The target is the regulator of nucleoside diphosphate kinase from Escherichia coli.

Target sequence: MSRPTIIINDLDAERIDILLEQPAYAGLPIADALNAELDRAQMCSPEEMPHDVVTMNSRVKFRNLSDGEVRVRTLVYPAKMTDSNTQLSVMAPVGAALLGLRVGDSIHWELPGGVATHLEVLELEYQPEAAGDYLL

Starting binder sequence: MSEREELKSEMYNAQRKFLKAVRRGDREAAEFYARIFLFLKAYLYGMTPEEVERLAEELRALMRR

Every structure and effect described here is computed rather than measured.

Round 1. What is the expected binding outcome of the binder mutation R23->N, relative to the starting design?

Result: Binding is likely much impaired, so the starting design remains the incumbent, the best so far. R23, on the binder's first helix, forms salt bridges with target E14 and E21 and lies against I18. With N23, the binder has no reliable predicted placement. Asparagine is short and neutral, so it probably lacks both the reach and the charge this acidic patch calls for.

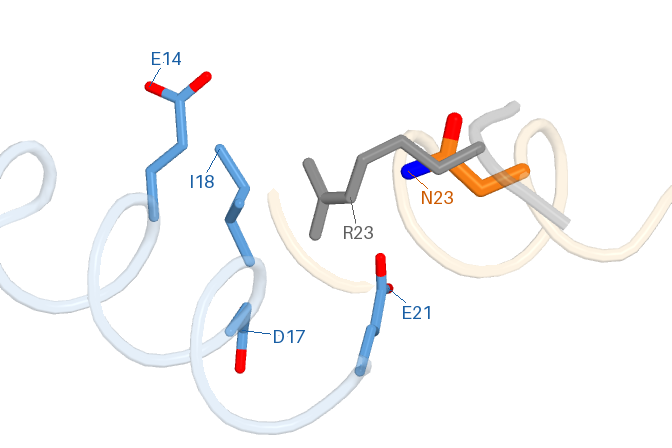
R23->N near target E14, D17, I18 and E21, with the old side chain in gray, the new one in orange and target residues in blue. Only one of the repeated predictions is pictured each time, with dashes for its possible hydrogen bonds; the text goes by what most predictions agree on, which may be fewer bonds.

Round 2. If K8->T + S9->T were made, would binding suffer?

Result: No, predicted binding improves, and this design becomes the incumbent. On the first helix, position 8 gives up its salt bridge with target E48 and only grazes M43. Binder T9 keeps the serine's hydrogen bond to the target M43 backbone and adds packing against Q42, while binder K20 gains a salt bridge with target D17. Threonine's extra methyl group may help at position 9, but neither mutation is tested alone.

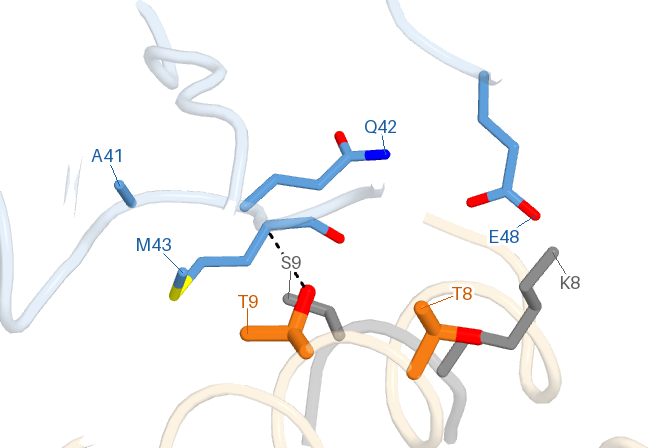
K8->T + S9->T beside target A41, Q42, M43 and E48.

Round 3. Does R64->D improve binding to the target?

Result: No, it is predicted to be roughly neutral, and the incumbent stays. Position 64, on the binder's third helix, makes no lasting target contact with either side chain, which may be why reversing its charge matters so little.

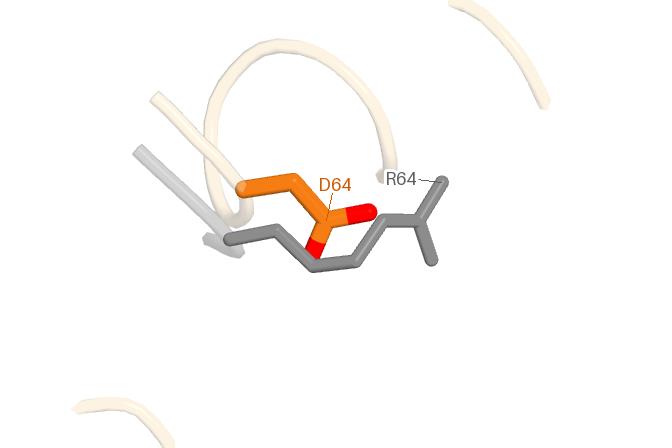
R64->D, with no target residue near enough to draw.

Round 4. How is F18->M + F39->E + E57->R expected to bind relative to the incumbent?

Result: Likely slightly better, and all three mutations are carried forward. They sit on the binder's first, second and third helices respectively, and none holds a target contact before or after. Elsewhere, binder Y12 loses its packing against target S45. The contacts do not explain the small gain, and no single mutation can be credited.

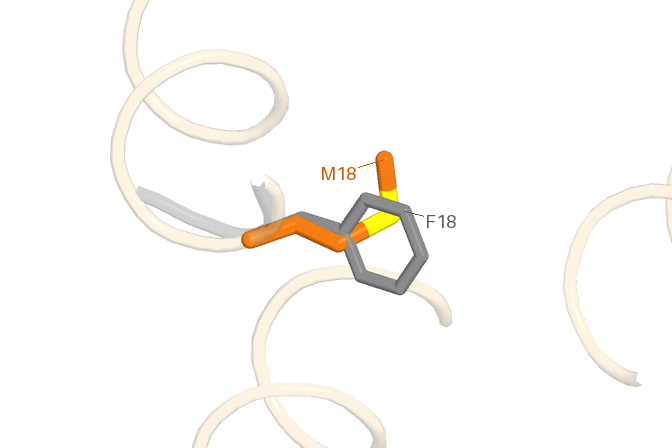
F18->M, with no target residue within drawing range.

Round 5. If T8->F were made, would binding suffer?

Result: Yes, modelled binding suffers, and T8 stays. The threonine only brushes target M43, and the phenylalanine does little more, lightly touching M43 and E48. Binder Y12 regains its contact with target S45. The contacts give no clear cause, though a large hydrophobic ring may be poorly suited to a spot beside a glutamate where it finds little to pack against.

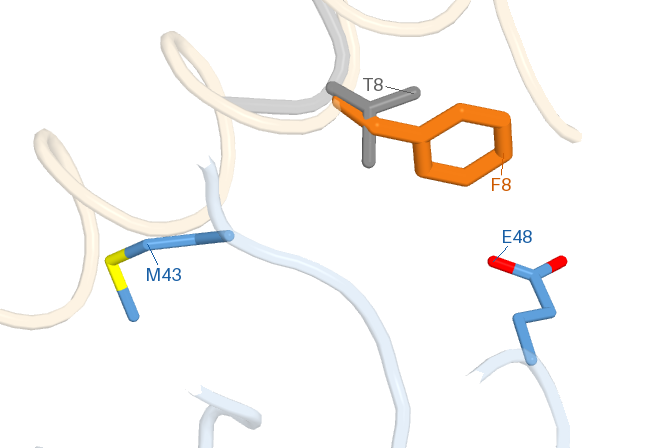
T8->F beside target M43 and E48.

Round 6. Does Y12->R improve binding to the target?

Result: No, it makes predicted binding far worse, and Y12 is retained. From the first helix, the tyrosine rests against target D10, M43 and C44. Arginine keeps those partners and adds salt bridges with D10 and E48. Further along, binder N13 and R16 gain packing against target M43 and D17 respectively, but R16 loses its hydrogen bond to the target L38 backbone and binder L19 loses its packing against target E14. The site appears to prefer an aromatic ring, whose fit extra salt bridges do not replace.

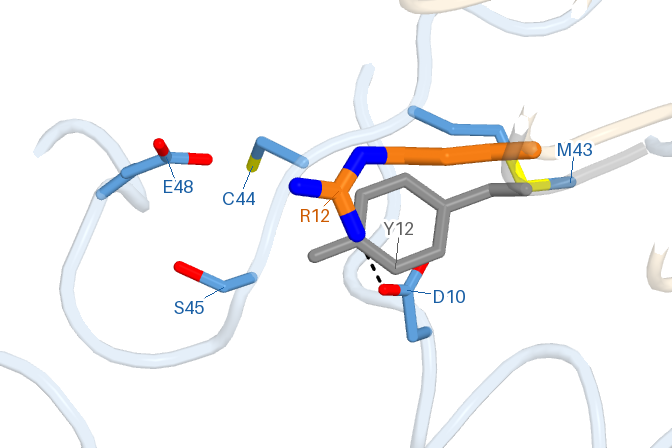
Y12->R among target D10, M43, C44, S45 and E48.

Round 7. What binding outcome is expected for N13->K relative to the incumbent?

Result: Likely comparable, so the mutation is not adopted. Binder N13, on the first helix, only skims target L38, D39 and M43, whereas lysine hydrogen-bonds to the backbone of D39 and A41. Binder Y12 gains contact with target S45, and binder R16 trades its L38 hydrogen bond and M43 packing for contacts with target N35 and D17. Binder K20 loses its salt bridge with target D17. The gains and losses may simply cancel.

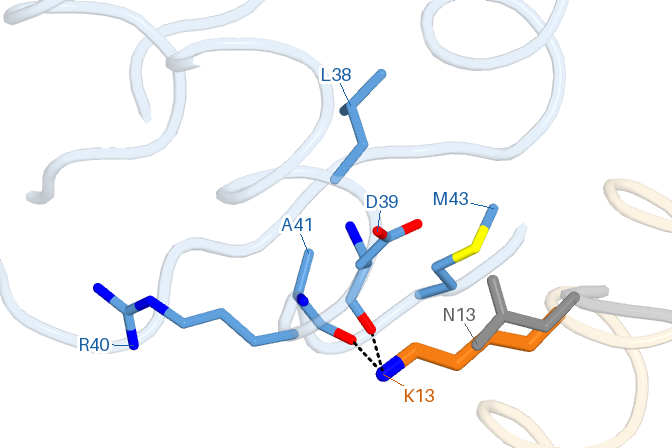
N13->K near target L38, D39, A41 and M43.

Round 8. If R16->H + R23->Y were made, would binding suffer?

Result: Yes, binding is predicted to suffer greatly, and the incumbent stands. R16, on the binder's first helix, forms salt bridges with target D17 and D39, hydrogen-bonds to the L38 backbone and lies against L38 and M43. Binder R23 pairs with target E21 and leans on I18. With both replaced, no dependable binding arrangement emerges. Losing two positive charges opposite an acidic surface is a plausible cause, although this round cannot apportion the damage.

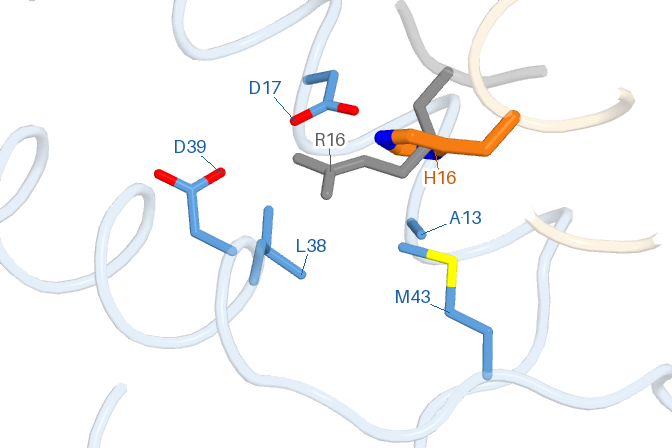
R16->H near target A13, D17, L38, D39 and M43.

Round 9. Does R16->Y on its own improve binding?

Result: No, computed binding is far worse, and R16 stays. Even with binder R23 intact, the binder's position on the target becomes uncertain. Tyrosine offers bulk and a hydroxyl group but cannot form salt bridges with target D17 and D39, which suggests that the charged tip of arginine is central here.

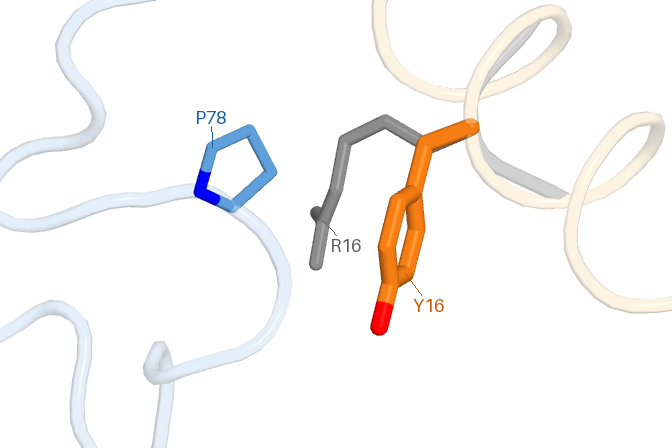
R16->Y near target P78, with the old binder overlaid on the new pose.

Round 10. What is the expected outcome of M1->S + T9->F + Y12->V relative to the incumbent?

Result: Binding is likely much impaired, and none of the three is kept. In the incumbent, binder M1 touches target Q42, T9 hydrogen-bonds to the target M43 backbone, and Y12 covers target D10, M43 and C44. The variant cannot be placed with confidence. It shrinks two packing side chains and swaps a small hydroxyl-bearing one for a bulky ring, and any of these could contribute.

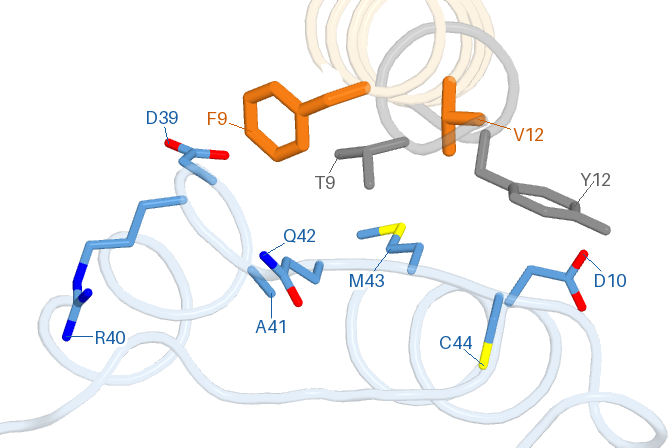
T9->F + Y12->V near target D10, Q42, M43 and C44.

Round 11. If R16->N + R23->I were made, would binding suffer?

Result: Yes, severely according to the prediction, so both arginines remain. Their salt bridges with target D17, D39 and E21 give way to a complex too uncertain to read contacts from. Asparagine is polar and isoleucine can pack, but neither is long or charged, consistent with the other replacements at these positions.

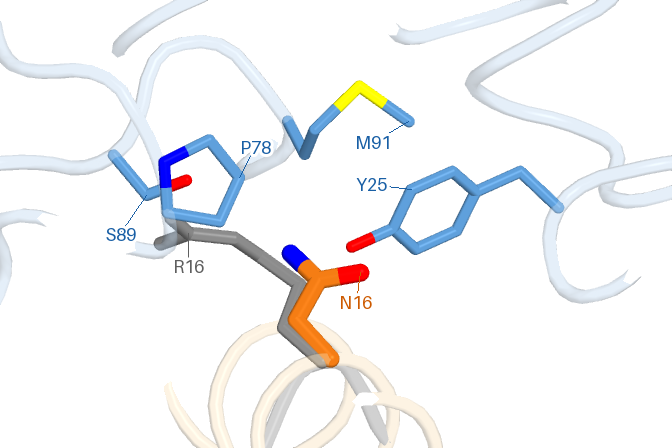
R16->N near target Y25, P78, S89 and M91, with the old binder superimposed on the new pose.

Round 12. Does L19->K improve binding to the target?

Result: No, the modelled effect is roughly neutral, and L19 stays. This first-helix leucine lies against target E14, and lysine preserves that contact while adding a salt bridge. Binder Y12 picks up target S45, while binder R16 loses packing against target L38. A surface salt bridge may barely repay the cost of drawing its charges away from water.

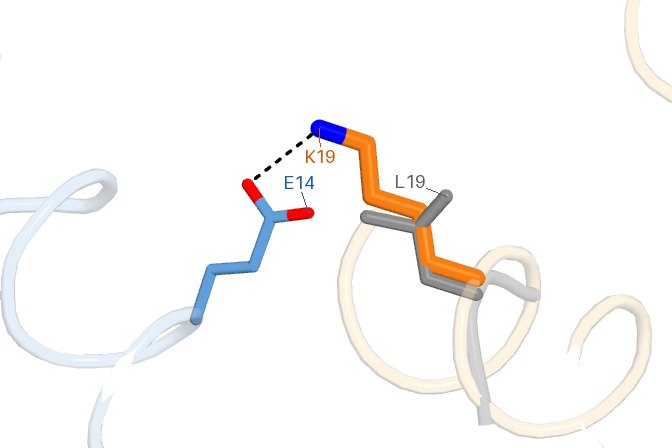
L19->K beside target E14.

Round 13. How is M1->R + Y12->R + Q15->Y expected to compare with the incumbent?

Result: Binding is likely far weaker, and the incumbent is unchanged. Beforehand, binder M1 meets target Q42, Y12 sits against target D10, M43 and C44, and Q15, also on the first helix, just reaches target D10. Afterward there is no trustworthy placement. Y12->R is very damaging alone and could account for this, leaving the effects of the other two unresolved.

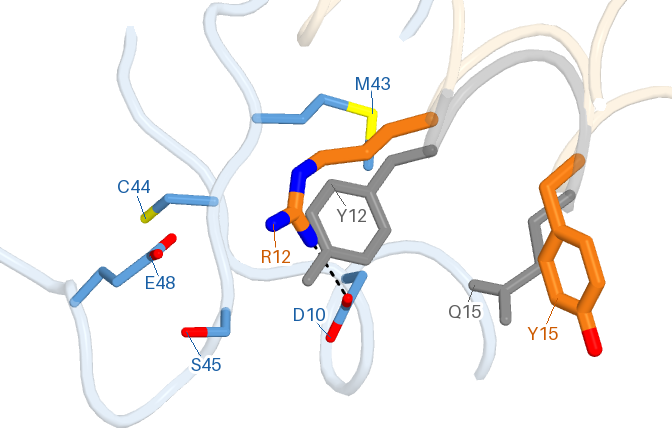
Y12->R + Q15->Y near target D10, M43, C44, S45 and E48.

Round 14. If E5->N were made, would binding suffer?

Result: Yes, predicted binding suffers slightly, and E5 is kept. At this position early in the first helix, both side chains make only glancing contact with target Q42. Binder R23 gains packing against target E21, so the contacts do not account for the small decline.

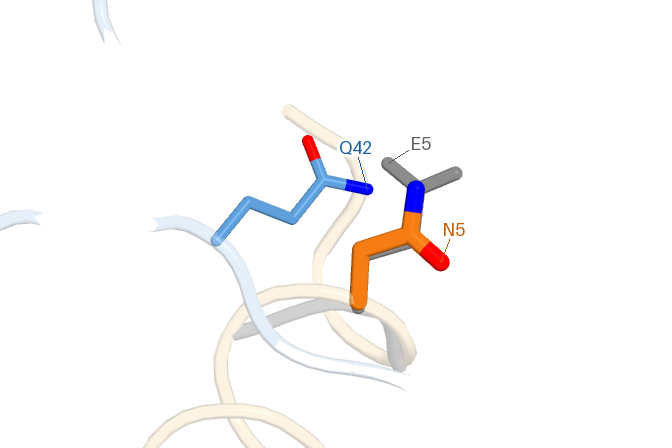
E5->N beside target Q42.

Round 15. Does M1->Y improve binding to the target?

Result: No, it makes computed binding worse, and M1 stays. From the binder's N-terminal loop, either residue packs against target Q42, and in the variant binder Y12 also reaches target S45. Flexible methionine may fit here more easily than a rigid ring, but the contacts show no clear reason.

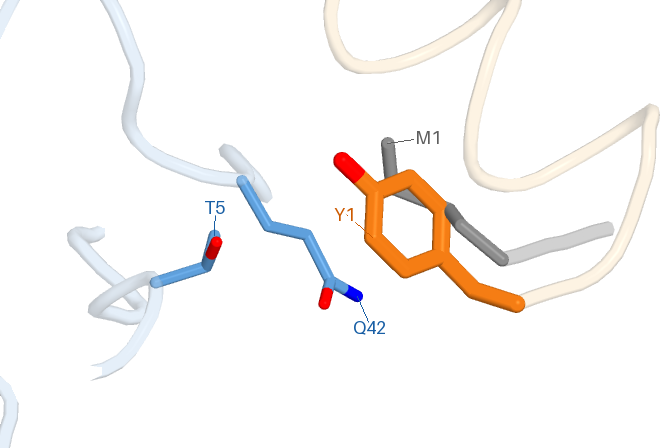
M1->Y near target T5 and Q42.

Round 16. What is the expected binding outcome of N13->Q relative to the incumbent?

Result: Likely improved, and this design becomes the incumbent. Where asparagine makes only faint contact, glutamine hydrogen-bonds to the backbone of target L38 and A41 and packs against M43. Binder Y12 gains target S45 and binder R16 gains target A13, although binder K20 loses its salt bridge with target D17. One extra methylene probably brings the amide within reach of the backbone. Lysine also reaches the backbone here without a predicted benefit, so glutamine's advantage may lie in packing against M43 while letting R16 do so too.

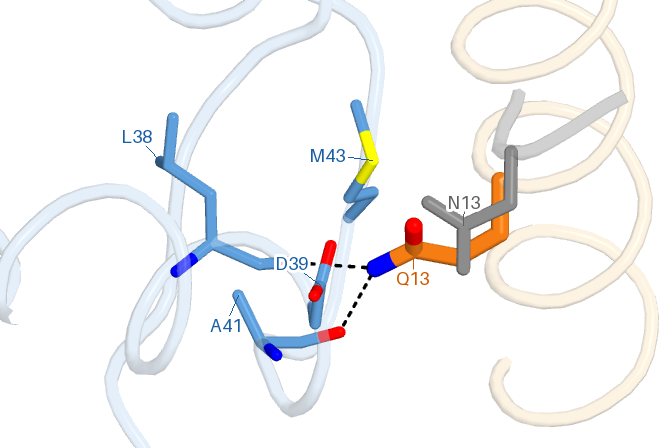
N13->Q among target L38, D39, A41 and M43.

The best design overall carries K8->T + S9->T + N13->Q + F18->M + F39->E + E57->R. It is predicted to bind far better than the starting design, with a confidently modelled interface.

Final binder sequence: MSEREELTTEMYQAQRKMLKAVRRGDREAAEFYARIFLELKAYLYGMTPEEVERLARELRALMRR

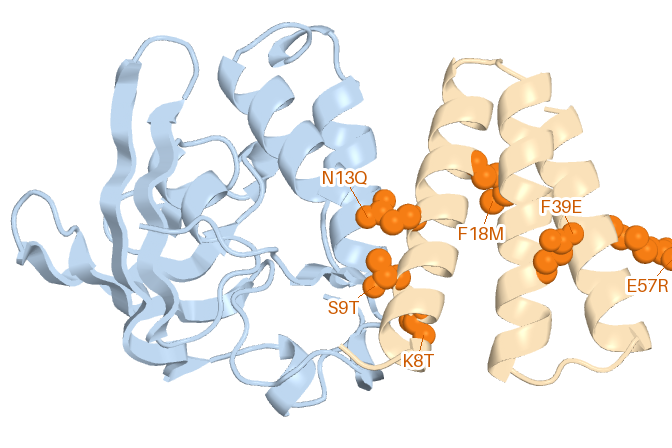
The whole final complex, with the target in pale blue, the binder in pale orange and the side chains that differ from the start as orange spheres.

The predictions favor a binder that lays one helix across the target's acidic helical surface and the neighboring strand around M43. On the acidic side they favor long, positive side chains: binder R16 spanning target D17 and D39, and binder R23 pairing with target E21 while resting on I18. Toward the strand they favor an aromatic Y12 against target D10, M43, C44 and S45, along with polar side chains that reach the target backbone, namely Q13 and a small hydroxyl-bearing residue such as T9. Binder M1, L19 and K20 add packing against target Q42, E14 and D17 respectively, and position 19 accepts lysine about as well as leucine.

The changes to avoid most, by these predictions, are removing either key arginine or trading the Y12 ring for a charge. Aromatic rings at binder positions 1 and 8 are also disfavored. Although the target surface is acidic, adding positive charge at binder positions 12, 13 or 19 brings no predicted gain, so a new charge appears to be worth less than a side chain that fits and preserves its neighbors' packing.